# A nanobody against a clostridial DUF3006 protein

The starting design was a nanobody lying along a helical stretch of its target, a DUF3006 domain-containing protein from Clostridia. All structures and binding effects described here were computed, not measured.

Target sequence: MKSIDRFEGDIAIIDDDGKLYGMRRDMLPSDAAEGDIIAADEHGNITIQKEATDAWRLSLRQRLMLLSDESKRD

Starting nanobody: QVQLQESGGGLVQAGGSLRLSCAASGNISGISVTGWYRQAPGKEREFVAGIEHHFTLYADSVKGRFTISRDNAKNTVYLQMNSLKPEDTAVYYCAALDSVTGPSYWGQGTQVTVSS

This is the structural model for those sequences.
Amino acid sequence: MKSIDRFEGDIAIIDDDGKLYGMRRDMLPSDAAEGDIIAADEHGNITIQKEATDAWRLSLRQRLMLLSDESKRD
Amino acid sequence: QVQLQESGGGLVQAGGSLRLSCAASGNISGISVTGWYRQAPGKEREFVAGIEHHFTLYADSVKGRFTISRDNAKNTVYLQMNSLKPEDTAVYYCAALDSVTGPSYWGQGTQVTVSS
């Protein structure tokens, strides 16, 4: 899974499962933001995976809330 | 089996800052989710912040003031708490979820006291 770690001027730092590398910022959609999941489509264009980003964030929320519910039984 | 150890709690004036640490040891290869929770006297334990990879989540009450982060080299998750308020006073617990096997692990808690 690839995500945008941060921007440094004209370079986007990409996190690929903990391995960082640089990519030109203009290779990304203009609305790309730090934390967005990215992927290449069938034509090699870099796209923001908004649904995957939202789904992962929702999954994380659900798992963290399950931990909260377990703590109430103490 | 995973051991979590919190540190960094203490007494601080309102508006001040603290950084909590949650150091993980043991069989941590399946641990992907770490969260911070807090419990004030007479209240239920509540979620504060959580992290998995680059994804972070914050309770609305701390958003913009607290920052969760991870140092993979030290297997440690941090909670940077800024602009502290008296209502942030609580025992803070870290918790981790083994996403492969399913058990959860909890630290012993660290006291944070914010005086006005």
């Amino acid at each position: 899974m690839k995500s945008i770690d941060r921007f440094e001027g004209d370079i986007a730092i990409i996190d690929d499962d903990g391995k960082l590398y640089g990519m030109r910022r203009d290779m990304l959609p203009s609305d790309a933001a730090e934390g967005d999941i990215i992927a290449a489509d069938e034509h090699g264009n870099i796209t923001i995976q908004k649904e995957a980003t939202d789904a992962w964030r929702l999954s994380l929320r659900q798992r963290l809330m399950l931990l909260s519910d377990e703590s109430k039984r103490d | 089996q995973v051991q979590l150890q919190e540190s960094g709690g203490g007494l601080v004036q309102a508006g001040g800052s603290l950084r909590l640490s949650c150091a993980a040891s043991g069989n941590i290869s399946g641990i992907s989710v770490t969260g911070w929770y807090r419990q004030a006297p007479g209240k239920e334990r509540e979620f504060v912040a959580g992290i998995e990879h680059h994804f972070t989540l914050y309770a609305d009450s701390v958003k913009g003031r607290f920052t969760i982060s991870r140092d993979n080299a030290k297997n440690t998750v941090y909670l940077q708490m800024n602009s502290l308020k008296p209502e942030d006073t609580a025992v803070y617990y870290c918790a981790a979820l083994d996403s492969v096997t399913g058990p959860s692990y909890w630290g012993q808690g660290t006291q944070v006291t914010v005086s006005s």

Residues are numbered sequentially along each chain, without an antibody numbering scheme. The binder's CDR2 loop sat against target Trp56 and Leu60 and reached toward Asp5 and Asp15, while binder Glu52 formed a salt bridge with target Arg63. Further along, the binder's framework residues Tyr37, Phe47 and Trp106 covered target Leu64, Met65 and Leu67. Each candidate carried substitutions in the binder and was compared with the current lead, the best design up to that point.

## The CDR2 tip and the base of CDR3

The first candidate combined H54A and F55L in CDR2, and it came out ahead in the prediction. Binder Ala54 still touched target Asp5 but gave up the histidine's hydrogen bond to Asp15. Binder Phe55 had rested on target Ile37, Thr53 and Trp56, whereas Leu55 lay against Trp56, Arg57 and Leu60. Binder Leu57 also gained contact with target Arg57 and Leu60. Smaller side chains may have let the loop settle onto the helix, and both were carried forward.

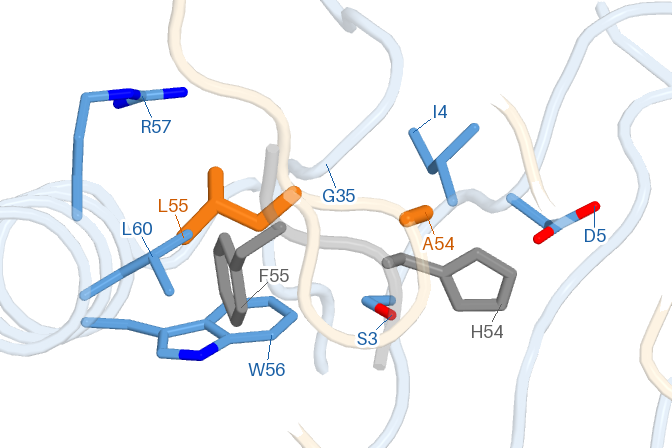
H54A and F55L near target Asp5, Trp56, Arg57 and Leu60, with old side chains gray, new ones orange and target residues blue. Dashes in these pictures mark polar contacts in a single prediction; the text follows the consensus of the predictions, so the two can differ.

Pairing L55I with A95Q, at the base of CDR3, made the modelled interaction much weaker. No reliable pose emerged, so the new contacts could not be read. Binder Ala95 had only grazed target Leu67, and glutamine may have been too large there, though isoleucine could also have disturbed the packing at 55.

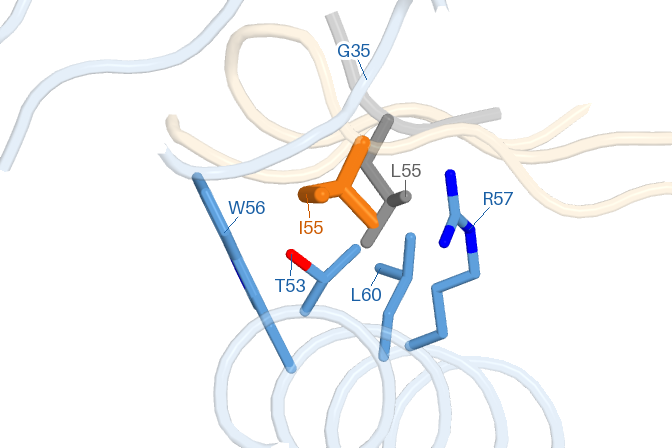
L55I beside target Trp56, Arg57 and Leu60.

With A54Q and L55F, predicted affinity was lower. Binder Gln54 traded contact with target Asp5 for a hydrogen bond to Ser3. The restored phenylalanine reached target Gly35, Ile37 and Thr53 but left Leu60, and binder Leu57 lost its recent gains. This fitted the idea that bulk at the tip kept the loop from settling.

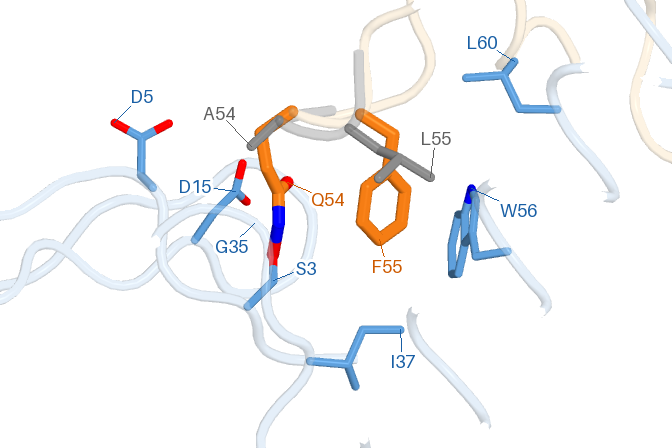
A54Q and L55F among target Ser3, Asp5, Ile37, Trp56 and Leu60.

S104H, in CDR3, left the prediction about level. Histidine preserved the serine's hydrogen bond to target Glu70 and added packing on Leu67. The extra contact brought no evident benefit, and the current lead kept serine.

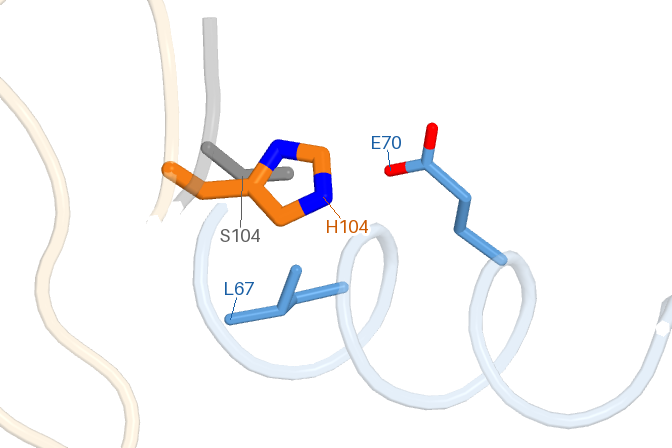
S104H next to target Leu67 and Glu70.

## Around target Leu64 and Trp56

The candidate bearing G35D in CDR1 and A95S was far inferior by the score, and it could not be placed on the target with confidence. Binder Gly35 and Ala95 had lightly brushed target Leu64 and Leu67, respectively. Polar groups, especially a charged aspartate, are costly to bury beside leucines, which may explain the result.

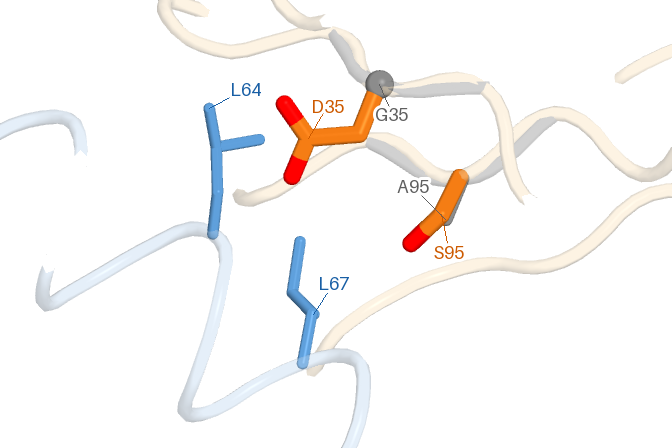
G35D and A95S, laid onto the earlier design's pose, with target Leu64 and Leu67.

H53Y together with L55I came out behind in the prediction. Binder Tyr53 stayed against target Trp56 but lost the hydrogen bond that His53 had made to Asp15. Ile55 kept the leucine's partners and added target Gly35, while binder Leu57 slipped off target Arg57. Either the missing bond or the altered shape at 55 could have been responsible.

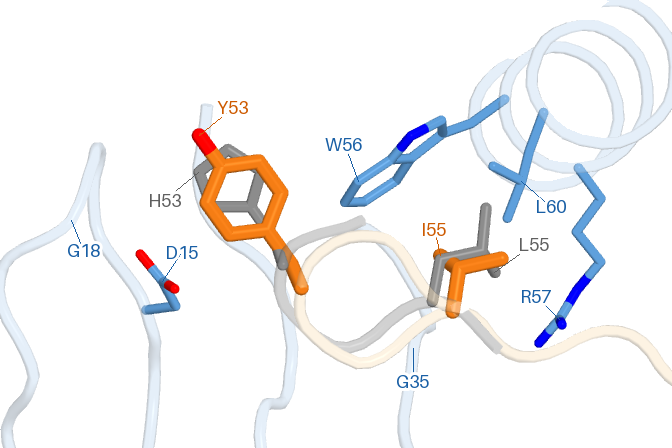
H53Y and L55I near target Asp15, Trp56, Arg57 and Leu60.

G35R alone gave a much lower predicted affinity. Binder Gly35 had sat at the edge of contact with target Leu64, and the arginine version had no dependable pose. With the aspartate candidate also faring badly, the position appeared to lack room for a charged side chain of either sign.

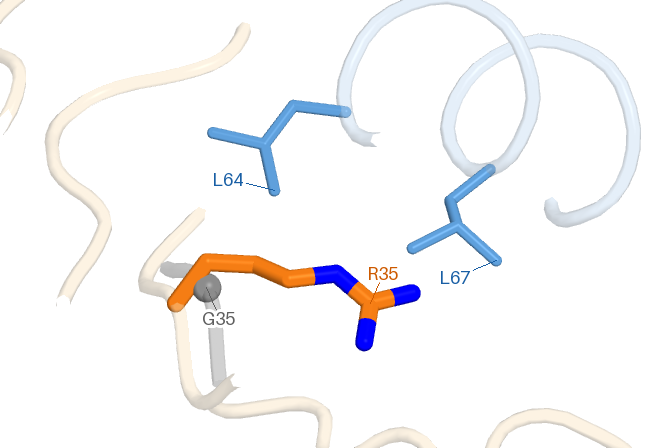
G35R with target Leu64 and Leu67.

The modelled interaction weakened sharply with L55S and S104A, and the pose became uncertain. Serine offered little of the nonpolar surface that binder Leu55 had laid on target Trp56, Arg57 and Leu60. Alanine could not reproduce the hydrogen bond from binder Ser104 to target Glu70. The two effects could not be separated.

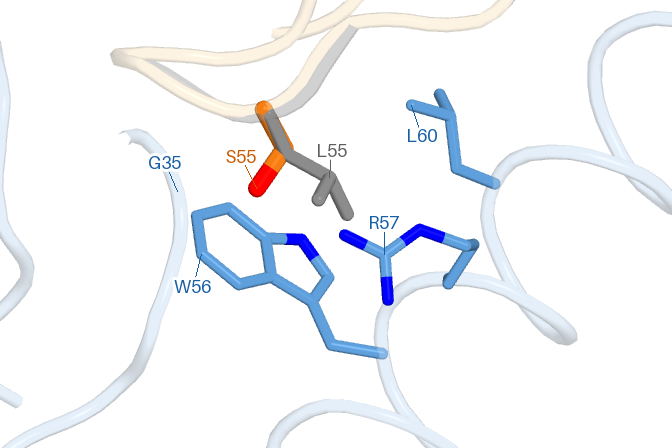
L55S, laid onto the earlier design's pose, beside target Trp56, Arg57 and Leu60.

A candidate with G50S and L55Y, both in CDR2, was inferior by the score. Serine pressed on target Leu64, which the glycine had scarcely met, and tyrosine hydrogen-bonded to target Arg57 but left Trp56 and Leu60. The pose shifted, bringing binder His53 to target Asp5. Binder Glu52 abandoned target Trp56 and Arg63 for a salt bridge with Arg57. The new polar contacts apparently did not repay those losses.

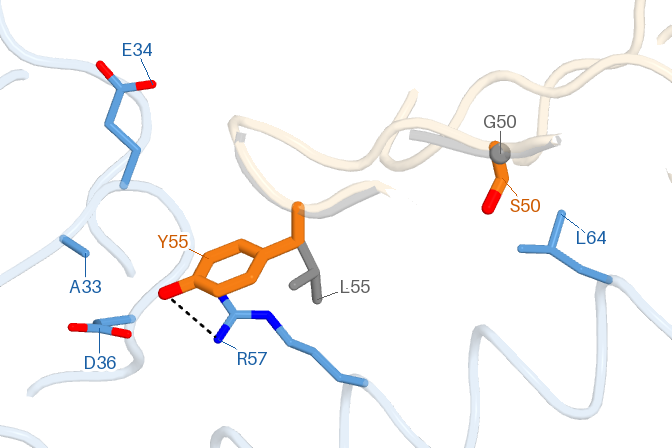
G50S and L55Y, with the old binder laid onto the new pose, near target Glu34, Asp36, Arg57 and Leu64.

## The helix face around target Leu60 and Arg61

V33A in CDR1, combined with Y58F in CDR2, raised predicted affinity. Binder Val33 had packed against target Leu60 and Leu64, whereas alanine only skimmed them and Arg63. Phe58 just reached target Arg61, where the tyrosine had made no lasting contact. Elsewhere, binder Arg45 gained a backbone hydrogen bond with target Ser68, Leu55 met target Gly35, and Ser104 exchanged its bond to target Glu70 for packing on Leu67. Trimming may have eased the overall fit, though neither substitution was tested alone. The pair joined the current lead.

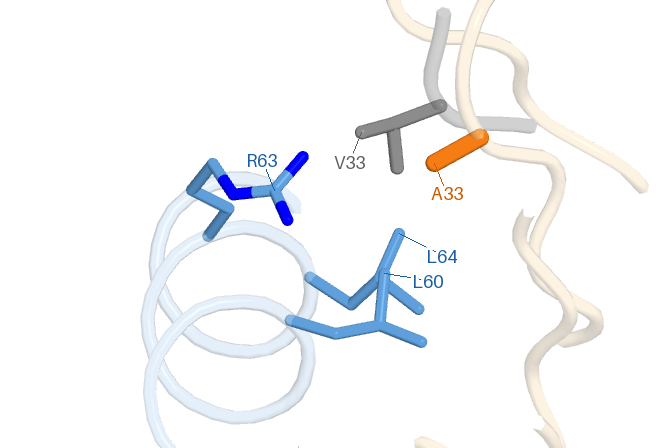
V33A facing target Leu60, Arg63 and Leu64.

A33I with E52M fell far behind in the prediction, leaving no trustworthy pose. Binder Glu52 had hydrogen-bonded to target Trp56, packed on it and Leu60, and paired with Arg63. Methionine could supply packing but no charge, while isoleucine returned bulk to the site just trimmed.

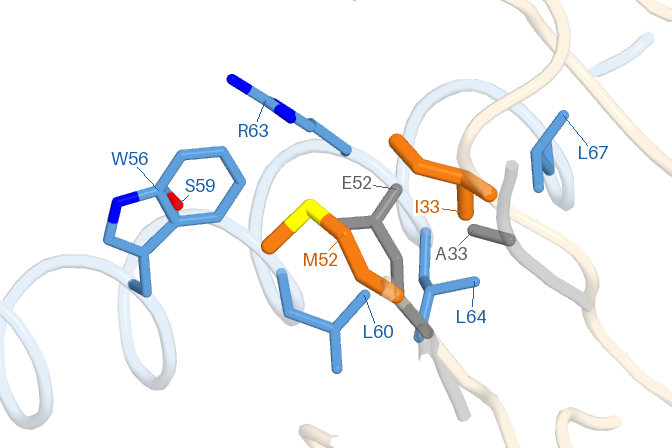
A33I and E52M among target Trp56, Leu60, Arg63 and Leu64.

L57T, in CDR2, strengthened the modelled interaction. Threonine touched target Leu60 and Arg61 just as leucine had, but its neighbors gained. Binder Thr56 and Phe58 formed backbone hydrogen bonds with target Arg57 and Arg61, respectively, and binder Phe47 reached Arg61. Binder Arg45 and Trp106 lost contact with target Ser71. A shorter side chain that favors an extended backbone probably let this strand approach the helix, and the current lead took up Thr57.

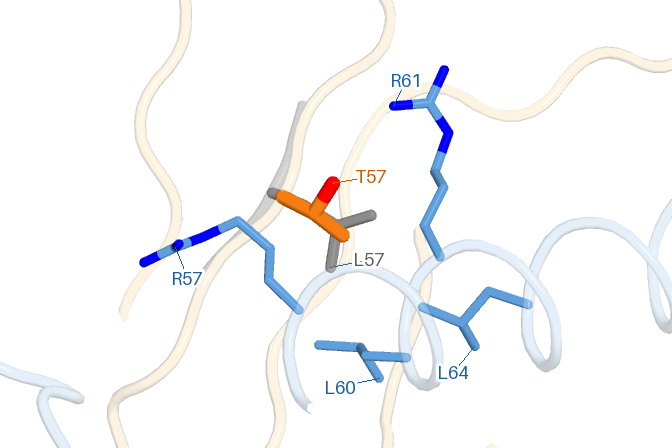
L57T beside target Arg57, Leu60, Arg61 and Leu64.

## CDR2 and its neighboring loops

Predicted affinity was far lower with I51K and L55I. Lysine, like binder Ile51, hardly touched target Leu60 and Leu64, and Ile55 retained the leucine's contacts. Only the contact between binder Ala54 and target Glu34 disappeared, too little to explain the drop. Position 51 usually points into a nanobody's core, where a charge could be disruptive.

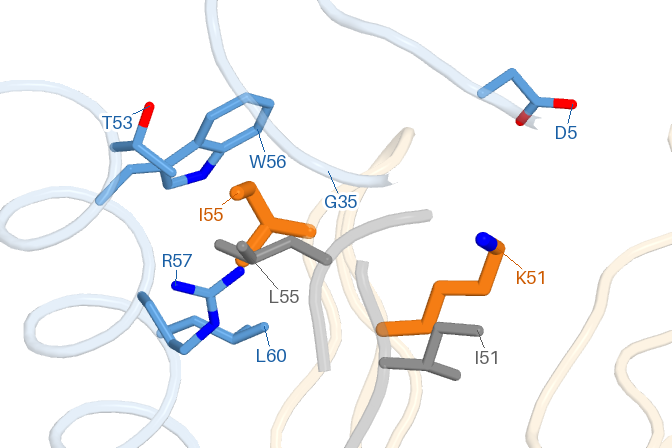
I51K and L55I with target Gly35, Trp56, Arg57 and Leu60.

The combination of S32Y in CDR1 and S104F proved greatly inferior by the score. Binder residue 32 remained marginal to target Arg63, while Phe104 added target Leu64 to the serine's contact with Leu67. Binder Phe47 lost target Arg61, and Leu97 lost Arg63. The added rings may have displaced existing packing, although bulk at 104 was an incomplete explanation, since histidine had been tolerated.

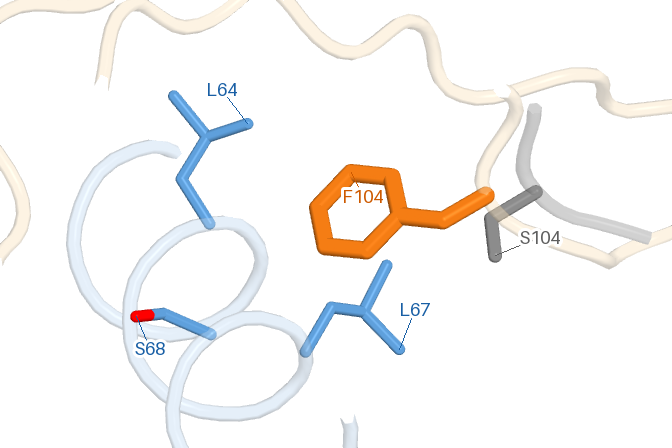
S104F near target Leu64, Leu67 and Ser68.

T34I in CDR1 and A59T in CDR2 left predicted affinity essentially unchanged. Before and after, these binder positions only brushed target Leu64 and Arg61, respectively, so the side chains probably had little to act on. Neither substitution was kept.

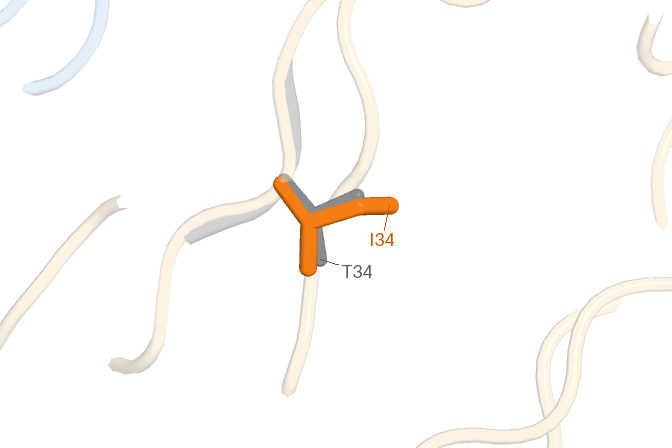
T34I, with no target residue close enough to be drawn.

I51M plus E52W made the modelled interaction far weaker, and no pose could be trusted. Binder Ile51 had been peripheral to the interface, but tryptophan removed the Glu52 carboxylate that engaged target Trp56 and Arg63. Both candidates lacking that glutamate had now fared badly, suggesting that it mattered, though each carried another substitution.

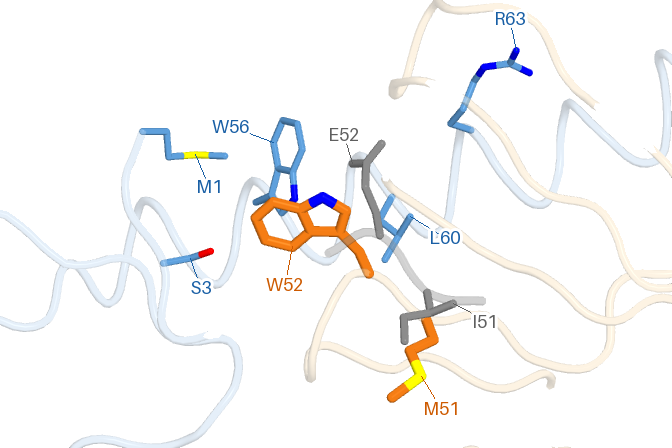
I51M and E52W near target Trp56, Leu60 and Arg63.

The candidate carrying A33I and T57D came out far behind in the prediction. Binder Ile33 packed on target Leu60, Arg63 and Leu64, which alanine had only skimmed. Asp57 formed a salt bridge with target Arg61 but left Leu60. Binder Leu55 regained target Leu60 and Trp106 regained Ser71, while Phe47 lost target Arg61 and Ser104 lost Leu67. Crowding at 33, or the cost of stripping water from aspartate, may have outweighed the new salt bridge.

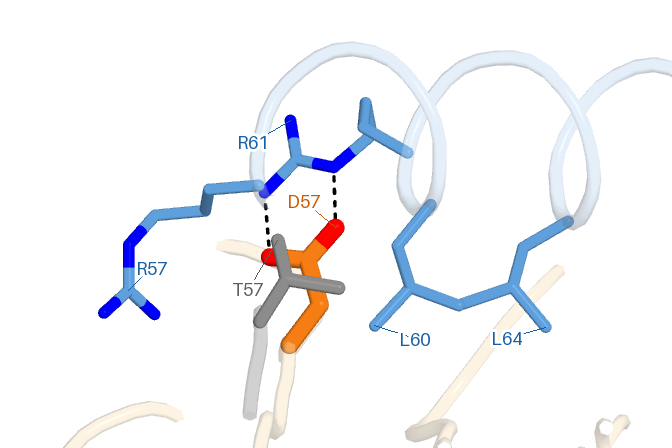
T57D beside target Arg57, Leu60, Arg61 and Leu64.

## What the target wants from a binder

The best design carried V33A, H54A, F55L, L57T and Y58F. It was far superior to the start by the score, and its interface was predicted with confidence.

Final nanobody: QVQLQESGGGLVQAGGSLRLSCAASGNISGISATGWYRQAPGKEREFVAGIEHALTTFADSVKGRFTISRDNAKNTVYLQMNSLKPEDTAVYYCAALDSVTGPSYWGQGTQVTVSS

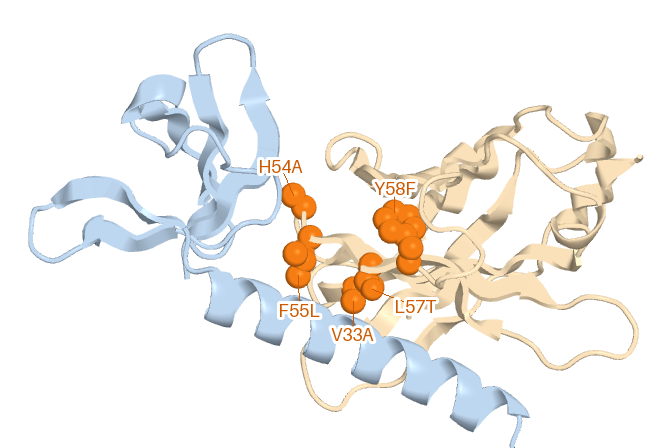
The final complex, with the target pale blue, the binder pale orange and side chains that differ from the start as orange spheres.

The predictions favored a close fit along the target helix. Binder Tyr37, Phe47, Leu97 and Trp106 gave aromatic and aliphatic cover to target Leu64, Met65 and Leu67, and binder Glu44 paired with target Lys72, although none of these positions was varied. In CDR2, the favored designs kept a carboxylate at 52 for target Trp56 and Arg63, and histidine at 53 for target Asp15.

Around these anchors, the predictions preferred modest side chains on the binder: alanine at 33 and 54, leucine at 55 against target Trp56 and Arg57, and threonine at 57 against target Leu60 and Arg61. Only threonine's benefit was shown in isolation, and Phe58 shared its gain with Ala33.

The predictions argued against charge at binder position 35. Less certainly, because the substitutions came in pairs, they disfavored replacing binder Ile51, Glu52, Leu55 or Ala95, enlarging Ala33, or putting aspartate at 57. A new hydrogen bond or salt bridge was no guarantee of higher predicted affinity when packing on the helix was lost along the way.